Mutating a minibinder against a cyanobacterial methyltransferase

The target is a class I SAM-dependent methyltransferase from Cyanophyceae, possibly one domain of it.

Target sequence: MAKIIIHEVIKTVSTIAEIPQTQALSIYNADIDDAFYQVLHQRNLYICSTFSPEFKPGSEMRPRVFCQDLENLTFADETFDIVITEDIFEHVRNHQQGFKEVHRILKPGSYHIFTVPCNFDRETIVRVDTSGKEDIHLLPPEYHGDKIRGKILAYRTFGIDIFDLLKNIGFVTKIDFSNYLDRKNGIFDSYVFCSKKV

Starting binder sequence: MSEEELEELAEAEYEEFEEELEEAVAEGDEEAAFLLFLRFLARIRRINSSRVRRKYHKKGFKLMRKHNLDKYYRPPGN

Predicted starting complex, target first:
Amino acid sequence: MAKIIIHEVIKTVSTIAEIPQTQALSIYNADIDDAFYQVLHQRNLYICSTFSPEFKPGSEMRPRVFCQDLENLTFADETFDIVITEDIFEHVRNHQQGFKEVHRILKPGSYHIFTVPCNFDRETIVRVDTSGKEDIHLLPPEYHGDKIRGKILAYRTFGIDIFDLLKNIGFVTKIDFSNYLDRKNGIFDSYVFCSKKV
Amino acid sequence: MSEEELEELAEAEYEEFEEELEEAVAEGDEEAAFLLFLRFLARIRRINSSRVRRKYHKKGFKLMRKHNLDKYYRPPGN
């Protein structure tokens, strides 16, 4: 899957939100990514997280790297100017609760910048039914990731109905297509969601 | 499929999108128009030619801009 280009994230927020690039921002990334760190920590308050069963949620595993569960974030309300989740929400068991938590920790008028595997020619495909006592795989298990980070179960492939979900939570969502066309050898499959807390 | 056949497939998808978009615009339903555009892009994405995908992605953006519907997205190359 295509990765969000770090400079495009900053440019997207600066262009849409009209926030001067010289202004320090509070930024939370729900994944450990050294490239984001190198670019963002210079002028911003940048923190990131991963989930680990060995650590208590909210604990600082190392400087500015936290253990967090997106369904129950330990951050206070209205803390961040930007929340970044790159290919995370297809792996969140209760994704609606996860989006509500992102909404809660964002300052008013601030942005959730994210990607998910999606197909806008249909509604969301539920891959794992989590409504009952035991999880039921409705489709063959699909895992994402690599050898280094391990493989993570995908619960769904999002569809066009994601926009109604985001709206009902309290987002106004735009799509950034800057990664959609690569004039040489590019990847034409990254939709970047820019969801503004309203 | 040949590139020519792929282009014919994309043109058919574009014509269907154009027709549905014009109806949504006539009804003043900008949200429906945006969702129609996203569906069109999803269909074009499955075409196995980067040249055809690029051409029709640009055609679709051009049509949305013609109707002042670009407030929902940031187009490529900006």
């Amino acid at each position: 899957m295509a990765k969000i280009i770090i400079h495009e994230v900053i440019k997207t927020v600066s262009t849409i939100a009209e926030i001067p690039q010289t202004q320090a921002l509070s930024i939370y990334n729900a994944d450990i990514d050294d490239a984001f760190y190198q670019v963002l920590h210079q002028r911003n308050l940048y923190i990131c997280s991963t989930f680990s069963p060995e650590f208590k949620p909210g604990s600082e595993m190392r400087p500015r790297v936290f253990c967090q569960d997106l369904e129950n974030l330990t951050f206070a309300d209205e803390t961040f100017d930007i929340v970044i989740t790159e290919d995370i929400f297809e792996h969140v068991r209760n994704h609606q609760q996860g989006f509500k938590e992102v909404h809660r920790i964002l300052k008013p008028g601030s942005y959730h910048i994210f990607t998910v595997p999606c197909n806008f020619d249909r509604e969301t495909i539920v891959r794992v039914d989590t409504s009952g006592k035991e999880d039921i795989h409705l489709l063959p298990p699909e895992y994402h990731g690599d050898k280094i980070r391990g493989k993570i179960l995908a619960y769904r492939t999002f569809g066009i109905d994601i926009f109604d979900l985001l709206k009902n939570i309290g987002f106004v969502t735009k799509i950034d297509f800057s990664n959609y066309l690569d004039r040489k050898n590019g990847i034409f499959d990254s939709y970047v969601f820019c969801s503004k807390k309203v | 499929m040949s590139e020519e056949e792929l282009e014919e497939l994309a043109e058919a998808e574009y014509e269907e999108f154009e027709e549905e978009l014009e109806e949504a615009v006539a009804e003043g339903d900008e949200e429906a128009a945006f969702l129609l555009f996203l569906r069109f892009l999803a269909r074009i994405r499955r075409i196995n030619s980067s040249r055809v995908r690029r051409k029709y992605h640009k055609k679709g953006f051009k049509l949305m801009r013609k109707h002042n519907l670009d407030k929902y997205y940031r187009p490529p190359g900006n």

All structures and changes in binding described here come from computation, not from experiment.

1. With the starting binder as the baseline, what follows from L to K at position 35, F to Y at position 61 and Y to F at position 72? Result: The mutant is predicted to bind more tightly and becomes the baseline. In the binder's second helix, L35 lies against target I160 and F163. K35 keeps I160 and adds a salt bridge to target D164, a plausible gain, since lysine pairs a greasy stem with a charged tip. Binder Y61, in the third helix, loses touch with target F177, while loop residue F72 retains a backbone hydrogen bond to target I175.

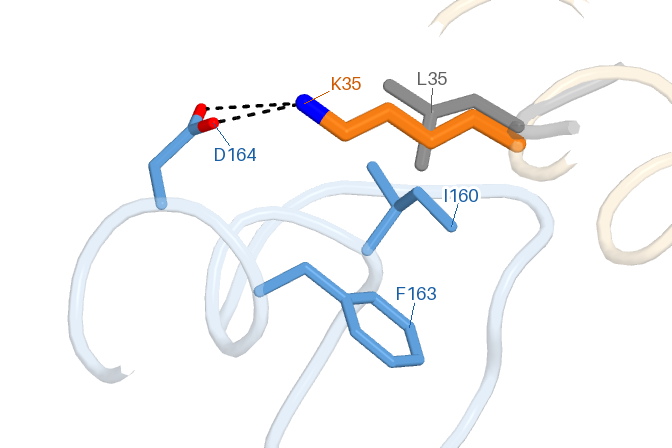
L to K at position 35 beside target I160, F163 and D164, with the old side chain gray, the new one orange and target residues blue. Only one of the repeated predictions is pictured each time, with dashes for its possible hydrogen bonds; the text follows the consensus of the predictions, so the two can differ.

2. What do F to L at position 37, Y to F at position 61 and N to D at position 78 do? Result: Predicted binding tightens, and all three mutations are carried forward. Binder F61 regains target F177, which may help, although no mutation is tested alone. Position 37 has no steady target contact either way, and the terminal D78 only grazes target R183.

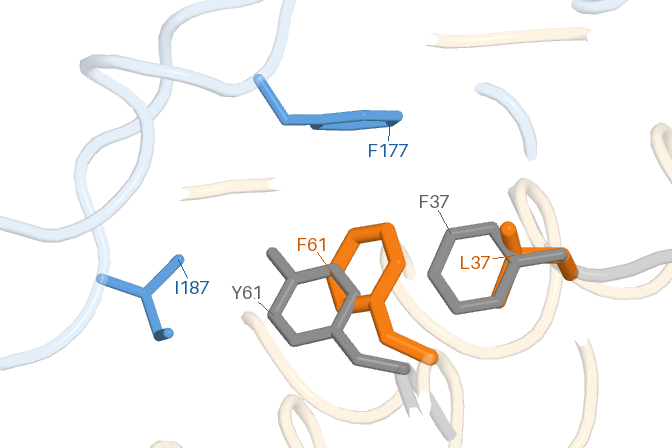
Y to F at position 61 and F to L at position 37, with target F177 and I187.

3. How does the binder respond to E to P at position 31 and P to G at position 76? Result: It is predicted to bind much more weakly, so the baseline stays. Binder P31 gives up the salt bridge to target K167 and puts proline in a helix. In the binder's closing loop, G76 loses the packing of P76 against target F177 and merely brushes S178. Lost charge pairing and a floppier loop could both contribute.

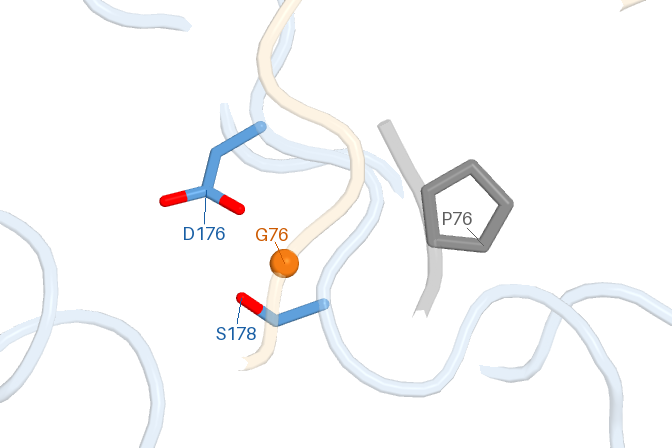
P to G at position 76 near target D176 and S178, with the old binder overlaid on the new pose.

4. What comes of L to Q at position 41, R to H at position 54 and F to V at position 61? Result: Much weaker binding is predicted, and the mutant is dropped. Binder L41 and F61 both rest on target F177. Polar Q41 only skims it and the shorter V61 makes no steady target contact, suggesting that this ring needs close cover. Position 54 holds no steady contact before or after.

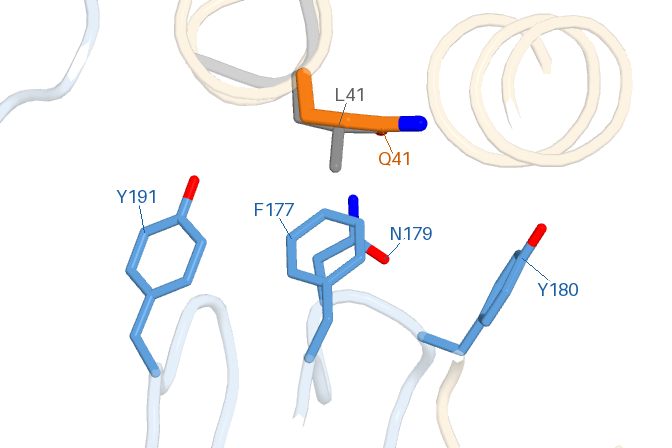
L to Q at position 41, with target F177, N179, Y180 and Y191.

5. How does the binder fare with L to V at position 38, A to L at position 42 and R to F at position 43? Result: This mutant is predicted to bind far more weakly and is set aside. In the baseline's second helix, L38 meets target F120, I160 and F163, A42 sits against F120 and D121, and R43 forms a salt bridge with D121. Phenylalanine cannot supply that charge, but no reliable complex emerges, so the new contacts are unknown.

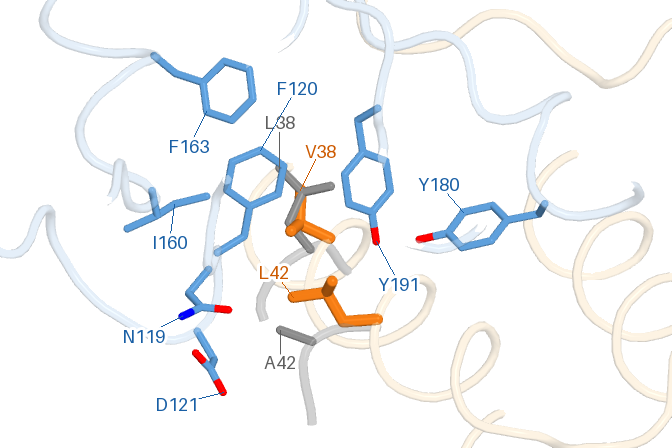
A to L at position 42 and L to V at position 38, with target residues including F120, D121, I160 and F163.

6. What is the effect of L to F at position 38, P to S at position 76 and G to T at position 77? Result: Predicted binding is much weaker, and the baseline stands. Binder F38 extends its reach to target I175 and F177, yet binder F34, F72 and Y73 all lose their contacts with I175. The larger ring may crowd its neighbours. Binder S76 also barely reaches target F177, while position 77 still just grazes S178.

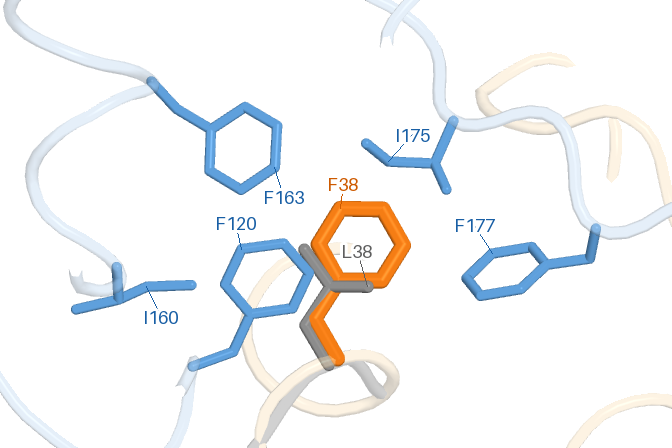
L to F at position 38 among target F120, I160, F163, I175 and F177.

7. What happens with A to L at position 42, R to N at position 74 and P to Q at position 75? Result: The mutant is predicted to bind much more weakly and is not kept. Binder L42 adds contact with target N119, though its bulk may fit poorly here. Binder N74 preserves backbone hydrogen bonds to target I175 and F177 but loses the salt bridge to D176. Q75 touches the target as lightly as P75, but may leave the loop less rigid.

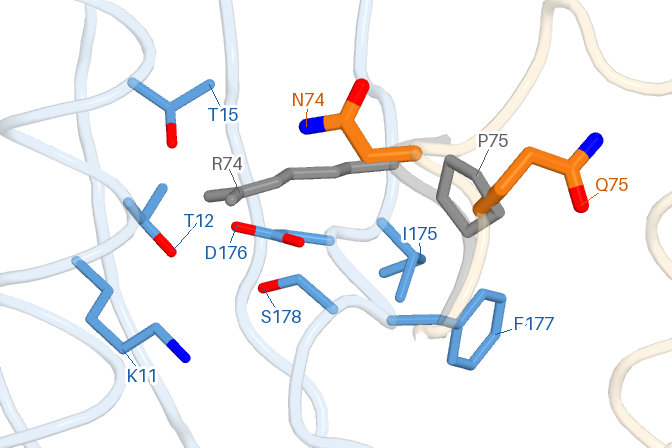
R to N at position 74 and P to Q at position 75, with target residues including K11, I175, D176, F177 and S178.

8. Where do F to I at position 34, R to N at position 39 and S to H at position 50 lead? Result: The binder is predicted to bind more weakly, leaving the baseline in place. Binder N39 and H50 gain hydrogen bonds to the backbone of target F120 and N185, respectively. However, I34 loses the packing of F34 on target F163 and I175, and binder R43 loses its salt bridge to target D121. The losses apparently outweigh the gains.

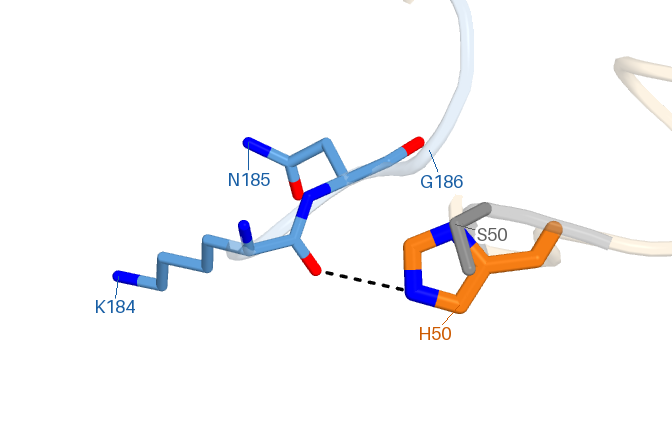
S to H at position 50 beside target K184, N185 and G186.

9. What do F to Y at position 34, L to M at position 38 and D to N at position 78 bring? Result: Far weaker binding is predicted, and the mutations are discarded. No dependable bound arrangement appears, so contacts cannot explain the outcome. Baseline F34 and L38 share target F163, and an added hydroxyl or a more flexible chain might disturb that hydrophobic fit. Binder D78 has little contact to lose.

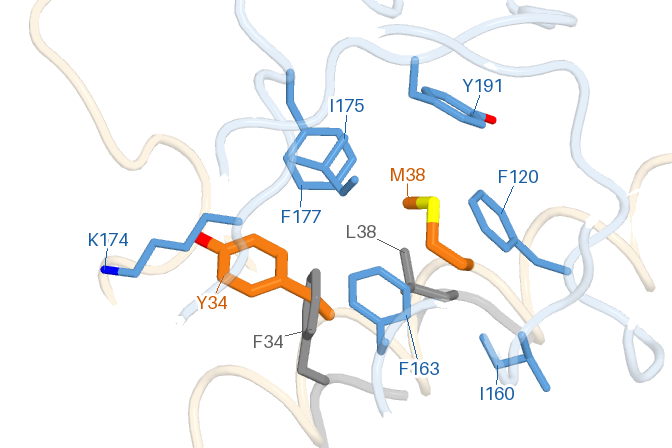
L to M at position 38 and F to Y at position 34, with target residues including F120, I160, F163 and I175.

10. How do F to M at position 61, R to I at position 74 and D to Q at position 78 affect binding? Result: The mutant is predicted to bind more weakly, so the baseline holds. Binder M61 still meets target F177, and Q78 has no steady contact. Binder I74 packs against target I16, K174, D176 and C194, but forfeits the D176 salt bridge and the backbone hydrogen bond to F177. Binder Y73 and P76 also lose packing, suggesting a less well seated loop.

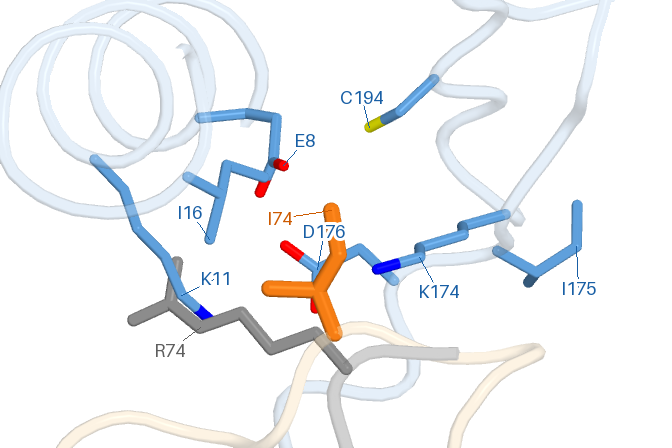
R to I at position 74, with target residues including I16, K174, D176 and C194.

11. What follows from L to H at position 41 and R to S at position 45? Result: The mutant is predicted to bind more tightly and replaces the baseline. Binder H41 keeps target F177, adds Y180 and Y191, and hydrogen bonds to Y191. A polar ring seems suited to these aromatics in a way that glutamine is not. Binder S45 largely lets go of target D189 and may make room, so the credit cannot be divided. Binder R53 also gains a salt bridge to target D182.

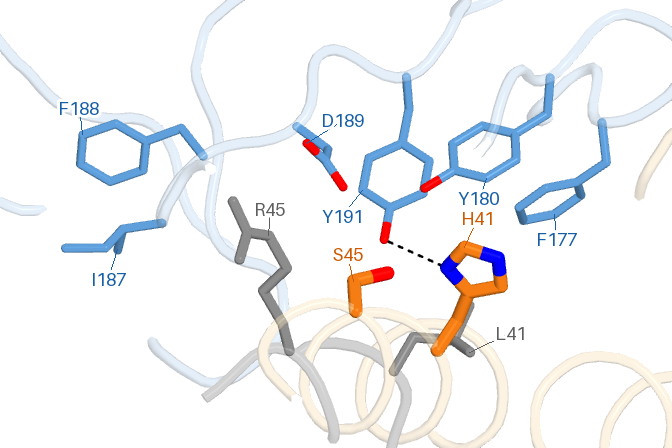
L to H at position 41 and R to S at position 45, with target residues including F177, Y180, D189 and Y191.

12. What is the outcome of F to Y at position 61, K to H at position 71 and Y to F at position 73? Result: Predicted binding is about the same, and the baseline is retained. Binder positions 61 and 73 both keep a ring on target F177, and position 71 keeps its backbone hydrogen bond to target K174. Tyrosine at 61 reaches F177 here, unlike in the first mutant, so its fit seems to depend on its surroundings.

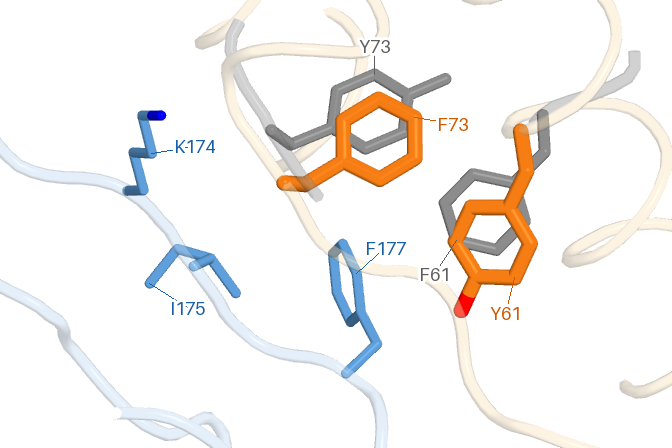
Y to F at position 73 and F to Y at position 61, with target K174, I175 and F177.

13. How does the binder take S to P at position 45, K to R at position 71 and P to K at position 76? Result: It is predicted to bind much more weakly, and none of these is kept. The binder shifts on the target, and its H41 loses target F177, Y180 and Y191, perhaps because P45 distorts their shared helix. Binder R71 only brushes target K174, and K76 lies on S178 instead of F177.

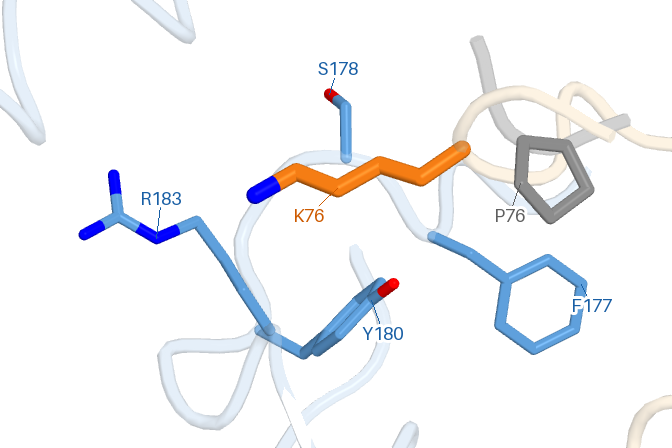
P to K at position 76, with target F177, S178, Y180 and R183.

14. What comes of R to E at position 54, F to M at position 61 and P to L at position 75? Result: Predicted binding weakens greatly, so the baseline remains. Binder M61 keeps target F177, while E54 and L75 lose only glancing contacts. Yet binder R74 loses its backbone hydrogen bond to target I175, and P76 comes off F177. P75 may therefore matter by shaping the loop.

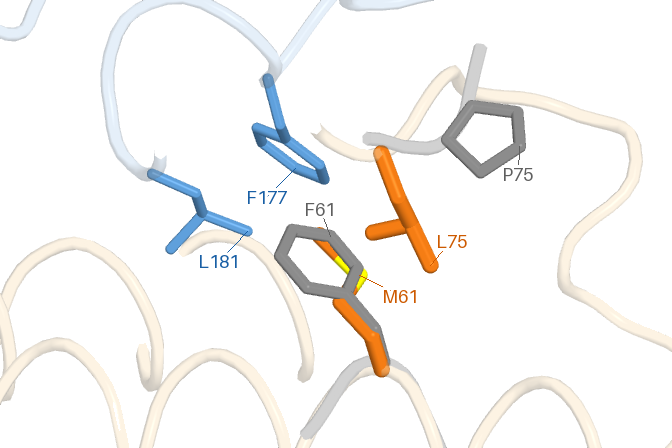
P to L at position 75 and F to M at position 61 near target F177 and L181, with the old binder overlaid on the new pose.

15. What happens with E to R at position 31, R to V at position 53 and G to W at position 77? Result: The mutant is predicted to bind more weakly and is not adopted. Binder R31 turns the salt bridge with target K167 into a meeting of like charges. Binder V53 loses the salt bridge to target D182, the hydrogen bond to the R183 backbone and the packing on K184. W77 finds no steady contact to compensate.

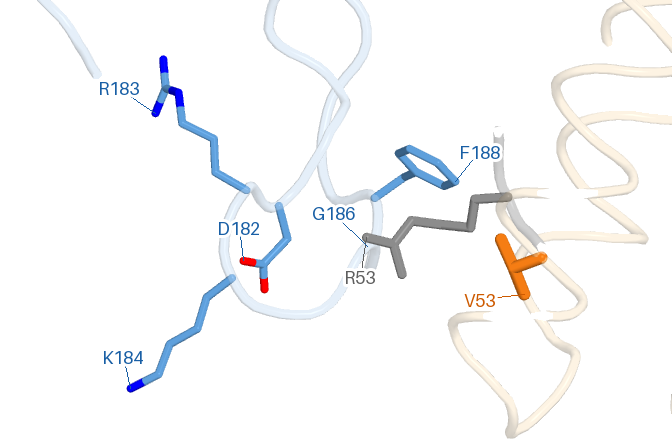
R to V at position 53, with target residues including D182, R183, K184 and G186.

The best design is mutant 11, which is predicted to bind far more tightly than the starting binder. It carries L to K at position 35, F to L at position 37, L to H at position 41, R to S at position 45, Y to F at position 72 and N to D at position 78.

Final binder sequence: MSEEELEELAEAEYEEFEEELEEAVAEGDEEAAFKLLLRFHARISRINSSRVRRKYHKKGFKLMRKHNLDKFYRPPGD

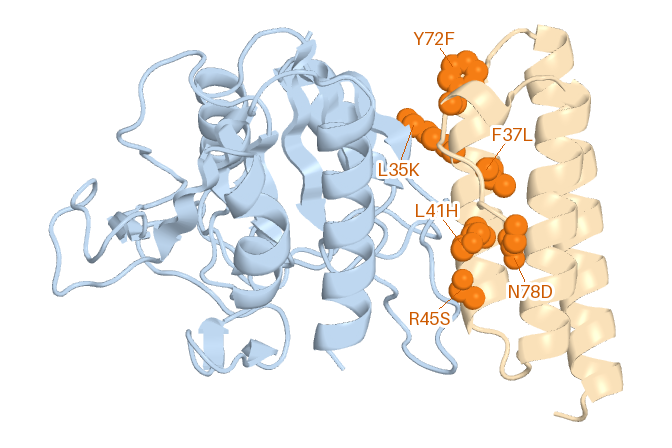
The whole final complex, with the target pale blue, the binder pale orange and side chains that differ from the start as orange spheres.

Because mutations come in groups, preferences at single positions are inferences. The predictions favor a closely fitted hydrophobic centre: binder F34 and L38 on the target patch of F120, I160, F163 and I175, with a small A42 against F120. Around target F177, they favor aromatic rings at binder positions 61 and 73, proline at 76, and H41, paired with a small S45, reaching target Y180 and Y191.

At the edges, they favor complementary charges: binder E31 with target K167, K35 with D164, R43 and R46 with D121, R53 with D182, and R74 with D176. The backbone of binder R74 also binds along target I175 to S178, probably helped by the neighbouring prolines. The changes to avoid, on these predictions, are replacing F34 or L38, enlarging A42, putting proline into the second helix, removing the loop prolines and breaking the charge pairs, even when new contacts appear in exchange.